# Tuning a minibinder against a Bacillaceae lipid kinase

The target was a YegS/Rv2252/BmrU family lipid kinase from Bacillaceae.

Target sequence: MKYKNALFIYNGNAGKKEIDVQLQSCLHVFAKEIDHLQVFKTKGPNHAAEICEKYGEQTELVIVLGGDGTIHECVNGLAGLQKRPVLAILPGGTCNDFSRTLNIQQNLQRAAEELVLYGVEEPVDIIQTDSAFFLNFWGIGLVAETSNNIREEEKNILGRASYLLSAIRTIQNTEPKELVMNIDGKEIREKAVLAMVVNGKYIGGKQLPFSTISYNDGLVDVFIVKNTNLHLLKELNDLRKIDFETDEELKEEVLYMSGKHIKISSEHFVDVDMDGEVYTKTPSELKVLPSHIKMLRPDF

Starting binder: QSKLDIDVEIEQEKDDDDDDDDEIIIIVRIKTDDSEITITYIDKNGDPSIEVEGANSILTFLFSFILGRALQ

Structure prediction before any mutation:
Amino acid sequence: MKYKNALFIYNGNAGKKEIDVQLQSCLHVFAKEIDHLQVFKTKGPNHAAEICEKYGEQTELVIVLGGDGTIHECVNGLAGLQKRPVLAILPGGTCNDFSRTLNIQQNLQRAAEELVLYGVEEPVDIIQTDSAFFLNFWGIGLVAETSNNIREEEKNILGRASYLLSAIRTIQNTEPKELVMNIDGKEIREKAVLAMVVNGKYIGGKQLPFSTISYNDGLVDVFIVKNTNLHLLKELNDLRKIDFETDEELKEEVLYMSGKHIKISSEHFVDVDMDGEVYTKTPSELKVLPSHIKMLRPDF
Amino acid sequence: QSKLDIDVEIEQEKDDDDDDDDEIIIIVRIKTDDSEITITYIDKNGDPSIEVEGANSILTFLFSFILGRALQ
């Protein structure tokens, strides 16, 4: 690698055995290639952001071993710096959404090796909001409302089935709420069950079914789902290919736009999910910062 | 709305080759007059995932994403 110094930041909240396995899988790969490698264990919420704020301007590369939340913190710590290091991410969590968007191998040792051998610097847009920056997505409605954890105390199989059915009923029974948006000067008023503003191709470990998504075109894609009524499944089931410009039935159920300056308000103040973190409410103002950071991805 | 027919199938498989390689599968089928969504919860040794199958890619994504976040 061309970097003489780097930070290596890893999540200290994972279990001791998990941390040992993860570090053993990838830390040595970077240690062999980088003359000055500083290793930081995070101590709790926001600590990855603090490390990035304190050391980021003096460093050429920041390597993050963690999940989507740790990456979110690092992006927030780097975004305000005048001189920003290159960011390399390793899939240390469950979903690892943006690492999937960058085509990073999900095996940690292979991910590290491929970044060292084939890594290129990729310009990446991030989005500034009134409370934080996000890298991957911003969402309201069903995105933020259904976050119960099956893995808690539901040890038996019938409890897991009952929880799954309850979550399905919540999705089915959600009533659309009024949403007012301004996207690059265009005012939109719609009733919706969900609105998402996306920069990455993967959310919740799953690839979004939209080919228009790009993380470096200076734009974000806005998706508004008006209804989850199962009667409408047949109308959407006839679509093999999503084409918002030519299909009038799809336009009745899903609204799509792209933009770089977005204002969003809703009938009531609702929770906002940014990169999997819920800590603010609508209204929100979003501004794309084009190519604001550089990230490593493998290029074969 | 139309009458919903919900069917739940539960399966627990044990791997006789390795005592701790249990797999739990819960299948929920939601059927309406015109369509079917199949939601499959798979838990391999405490590592759960959700798969959603249906013809509509947007609804399949929405169920997959929302239910998958419930696992985190």

All structures and binding outcomes here were predicted by computation, and none was measured.

## The binder's helix and second strand

With Ile6Met/Pro48Leu/Ala70Gln, the modelled complex seemed more loosely bound than the start. Binder residues Ile6 and Pro48 had made no lasting contact, while Ala70 had grazed the target's Asn148, Ile150 and Tyr163. The variant could not be placed reliably, leaving the cause unclear, and the start remained the current lead.

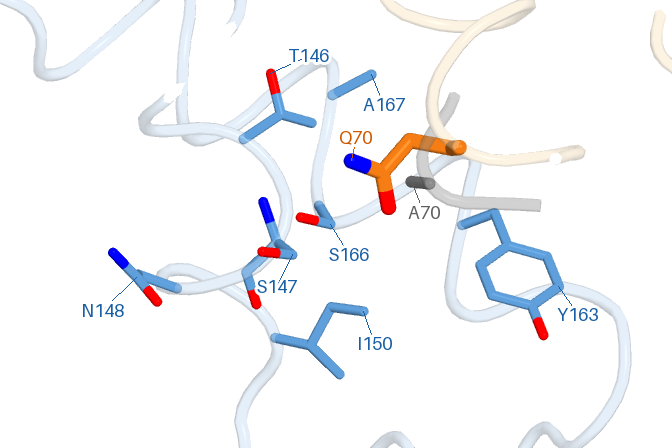
Ala70Gln, with the old side chain gray, the new one orange, and target residues including Asn148, Ile150 and Tyr163 blue. Only one of the repeated predictions is pictured each time, with dashes for its possible hydrogen bonds; the text follows the consensus of the predictions, so the two can differ.

The predicted binding call for Gln1Asn/Phe61Met was essentially no change, so it was not kept. Binder position 1 stayed out of contact, while position 61 traded the target's Leu208 for Pro209, Phe210 and Phe223. Flexible methionine apparently found comparable hydrophobic packing.

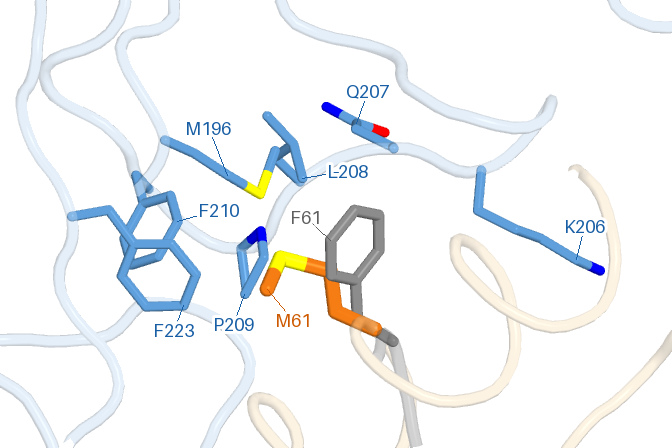
Phe61Met beside target residues Leu208, Pro209, Phe210 and Phe223.

Model output for Ile26Leu/Leu67Ile showed impaired binding. The binder's Ile26 had rested on target residues Arg160, Ala161 and Leu164, and its Leu67 on the target's Leu164, Ala167, Ile168 and Ile171. No dependable pose emerged. Both replacements preserved size and hydrophobicity, so branching probably mattered at one site or both.

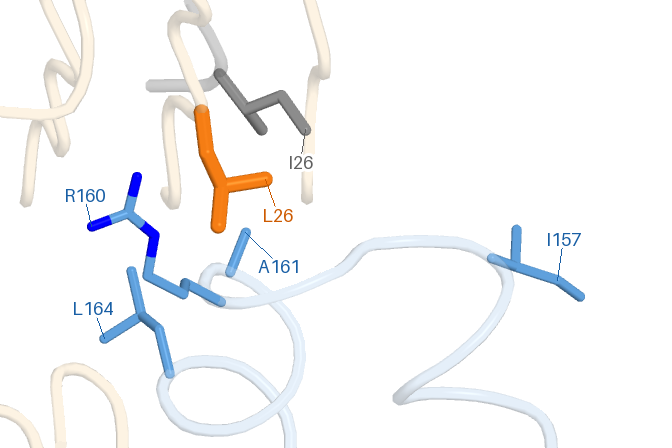
Ile26Leu near the target's Arg160, Ala161 and Leu164.

On this prediction, Phe65Tyr/Ala70Leu made binding much stronger, and it became the current lead. The binder's Phe65 had contacted target residues Phe137, Val143, Ile203 and Gly204. Tyrosine kept the target's Phe137, reached its Leu194 and Met196, and hydrogen-bonded to its Asp273, which lost a salt bridge with binder Arg69. A ring tipped with a hydroxyl plausibly suited this greasy patch bordered by an acid. Binder Leu70 only skimmed the target, though its contribution was not isolated.

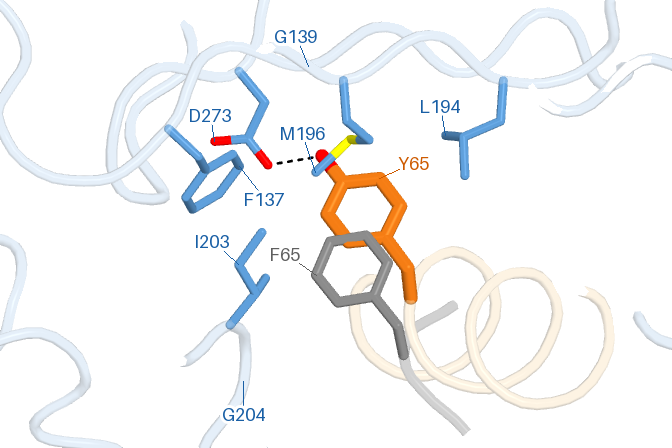
Phe65Tyr among target residues Phe137, Leu194, Met196 and Asp273.

With Ile26Ala/Ser57Tyr, the predicted complex seemed far more loosely bound. The binder's Ile26 had covered part of a target helix, and its Ser57 had touched the target's Pro209 and hydrogen-bonded to the backbone of target Leu236. Lost packing or crowding by tyrosine could have been responsible, but there was no trustworthy pose to check.

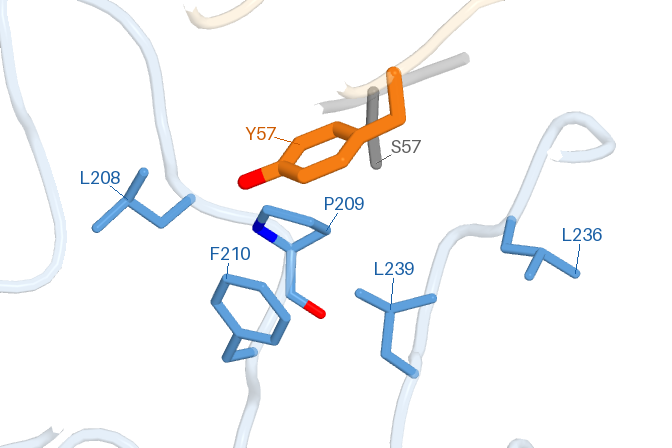
Ser57Tyr near the target's Pro209, Phe210 and Leu236.

## Along the helix face

The computed binding call for Phe61Leu/Phe63His was a large loss. In the current lead, Phe61 lay against target residues Leu194, Met196, Ile203, Leu208 and Phe223, and binder Phe63 against the target's Ile171 and Leu230. The variant's placement was uncertain, but a smaller side chain and a more polar one may have served these nonpolar surfaces poorly.

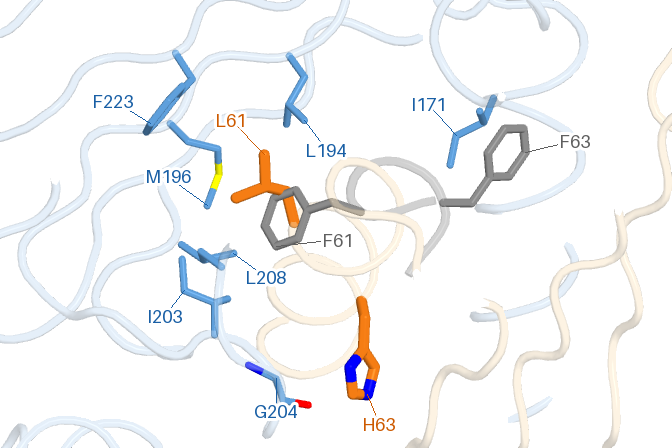
Phe61Leu/Phe63His with target residues including Ile171, Leu194, Leu208 and Phe223.

Model output for Glu11Lys/Leu70Met indicated roughly unaltered binding. Either residue at binder position 11 merely brushed the target's Ile157. Binder Met70 packed against target Ala167 and shared a backbone hydrogen bond with target Ile150, perhaps offset by losses such as the hydrogen bond from binder Ser57. Neither replacement was kept.

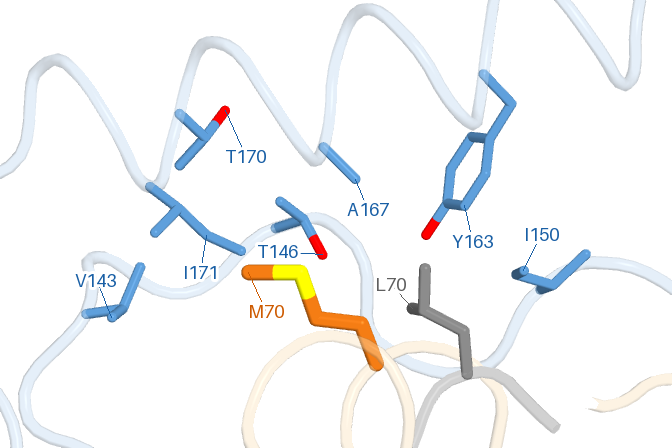
Leu70Met beside the target's Ile150, Tyr163 and Ala167.

As predicted by the model, Gln12Val/Phe61Ile/Leu62Gln made binding much weaker. The binder's Gln12 had touched target Ile157, and its Leu62 had sat against the target's Val193, Leu194 and Thr228. Putting an amide there while removing the neighboring ring was probably costly, although no reliable structure showed which replacement mattered.

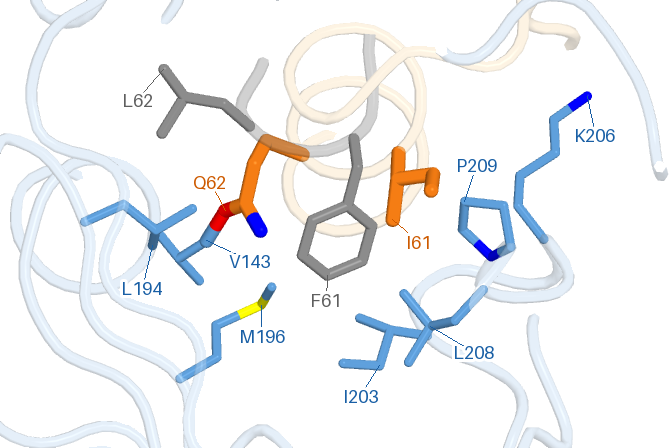
Phe61Ile/Leu62Gln near target residues Leu194, Met196, Ile203 and Leu208.

With Gln1Ser/Phe63Tyr, the modelled complex seemed more tightly bound, and this variant became the current lead. Binder position 1 still had no steady partner. Its Tyr63 retained the target's Ile171 and Leu230 and added target Gln172. Tyrosine looked the likelier contributor, preserving the ring's packing while offering a polar edge.

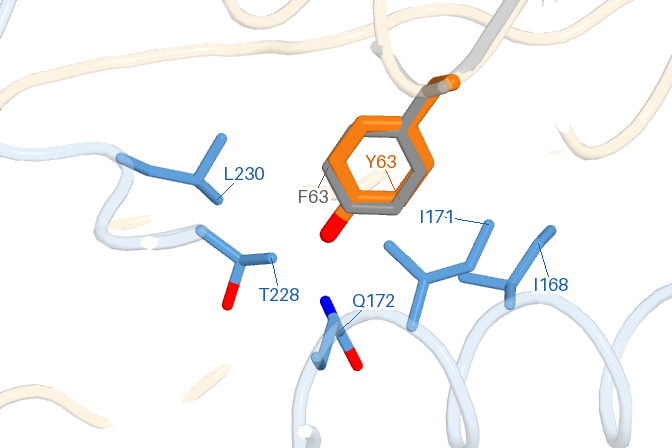
Phe63Tyr among the target's Ile171, Gln172 and Leu230.

## The loops and the start of the helix

The predicted call for Leu4Ala/Ile58Gln was a large loss of binding. Binder position 4 only grazed target Gln172 before and after. The binder's Ile58, however, had nestled among target residues Phe210, Val225, Leu236 and Val254, whereas glutamine lay against the target's Pro209 and Phe223. Leaving that hydrophobic cluster was the likelier cause.

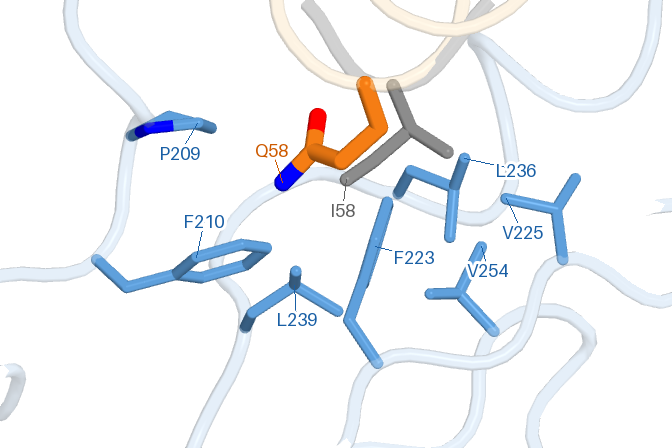
Ile58Gln with target residues including Phe210, Val225, Leu236 and Val254.

Model output for Leu4Tyr/Gly46Tyr showed severely impaired binding. Binder Tyr4 reached target Leu230, but binder position 46 lost its backbone hydrogen bond to target Arg151. The pose shifted, and binder Asp43 lost its salt bridge to the same arginine. The loop may have needed glycine's flexibility, or either new ring may have displaced the binder.

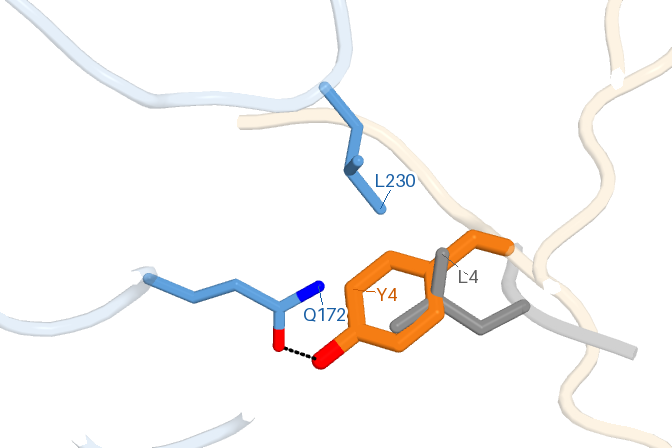
Leu4Tyr near the target's Gln172 and Leu230.

On this prediction, Asn56Asp/Gln72Glu made binding weaker. Binder position 56 stayed against target Leu233, and position 72 still brushed target Asn149, so local contacts explained little. Added negative charge may have contributed, as may losses elsewhere, including binder Leu59's contact with target Thr228.

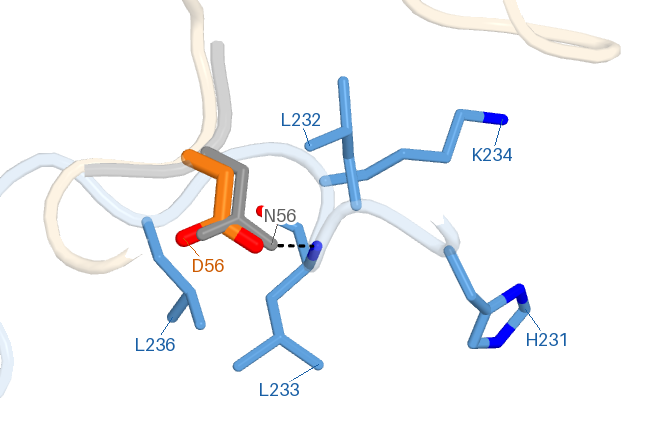
Asn56Asp beside target residues Leu233, Lys234 and Leu236.

With Ile10Ala/Ser35Asn/Ala55Lys, the computed complex seemed about as tightly bound, and the current lead stood. Binder Ala10 kept target Ile157 but lost target Ala161. Binder Asn35 preserved a hydrogen bond to the backbone of target Leu230 and added packing there, while binder Lys55 hardly engaged. Small gains and losses may have cancelled.

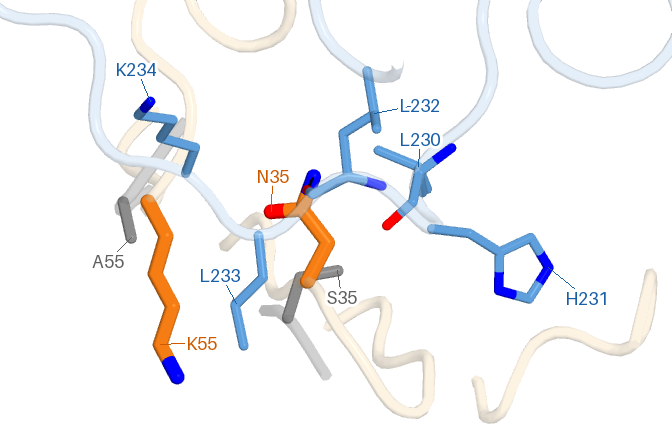
Ser35Asn/Ala55Lys along the target loop from Leu230 to Lys234.

## The helix and the adjoining sheet

The modelled binding call for Asp47Leu/Ile66Phe/Gln72Asn was a gain, making it the current lead. The binder's Ile66 had packed only against target Ile171, whereas phenylalanine also reached the target's Gly141, Val143 and Leu194, suggesting a better-filled hollow. Binder Asn72 made a backbone hydrogen bond with target Asn149, and binder Leu47 removed a charge without making steady contact. Any of the three could have helped.

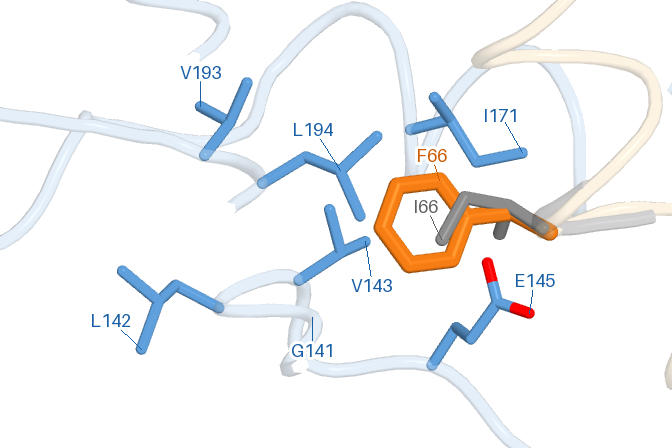
Ile66Phe among the target's Gly141, Val143, Ile171 and Leu194.

Model output for Asp20Leu/Asp21Asn/Ile26Ala pointed to impaired binding. Binder positions 20 and 21 had no lasting contacts either way. Its Ile26 had covered target residues Ile157, Arg160 and Ala161, but alanine scarcely reached that helix, and the binder's Ile10 and Ile24 also let go of target Ile157. Lost sheet packing was the probable cause, consistent with both earlier variants at position 26.

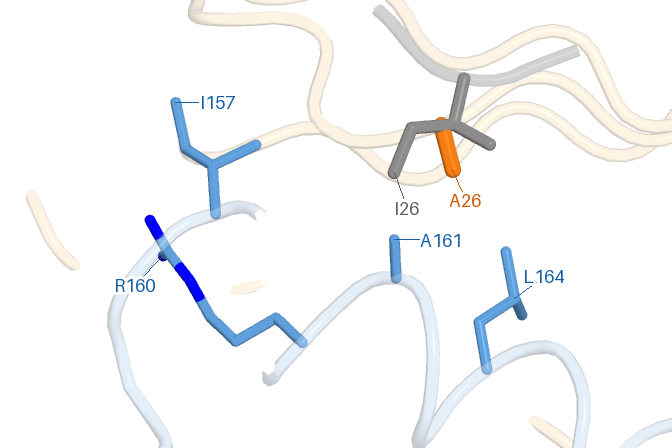
Ile26Ala facing target residues Ile157, Arg160, Ala161 and Leu164.

On this prediction, Ser35Asn/Ser57Lys made binding little different, and it was not carried forward. Binder Asn35 exchanged packing on target Leu233 for hydrogen bonds to the target backbone at Leu230 and Leu233. Binder Lys57 kept target Pro209 but lacked serine's hydrogen bond to target Leu236, suggesting that this bond was dispensable or compensated.

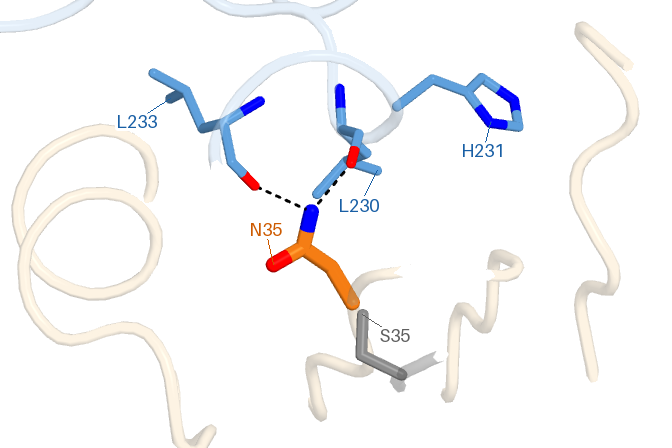
Ser35Asn near the target's Leu230, His231 and Leu233.

## The whole interface

The best design carried Gln1Ser/Asp47Leu/Phe63Tyr/Phe65Tyr/Ile66Phe/Ala70Leu/Gln72Asn. It was predicted to bind far better than the start, with a confidently modelled interface.

Final binder: SSKLDIDVEIEQEKDDDDDDDDEIIIIVRIKTDDSEITITYIDKNGLPSIEVEGANSILTFLYSYFLGRLLN

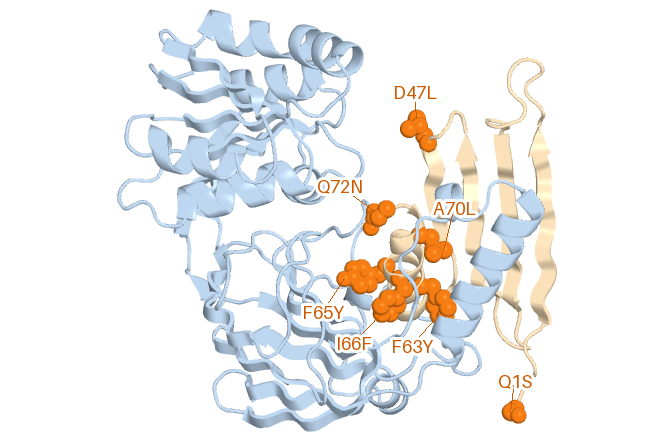
The final complex, with the target pale blue, the binder pale orange, and side chains that differ from the start as orange spheres.

The predictions favored a binder helix with hydrophobic side chains at 58, 61, 62 and 67, with phenylalanine or methionine acceptable at 61, and an aromatic ring at 66. They favored tyrosine at 63 and 65, where nonpolar packing ended up paired with hydrogen bonds to the target's Thr228 backbone and Asp273, respectively. On the binder's sheet, they favored isoleucine at 26 against the target helix around Ala161.

Replacements always came in groups, so the warnings remained inferences. The predictions disfavored variants with glutamine at binder positions 58 or 62, histidine at 63, leucine or isoleucine at 61, a smaller or differently branched residue at 26, or tyrosine at 46 or 57.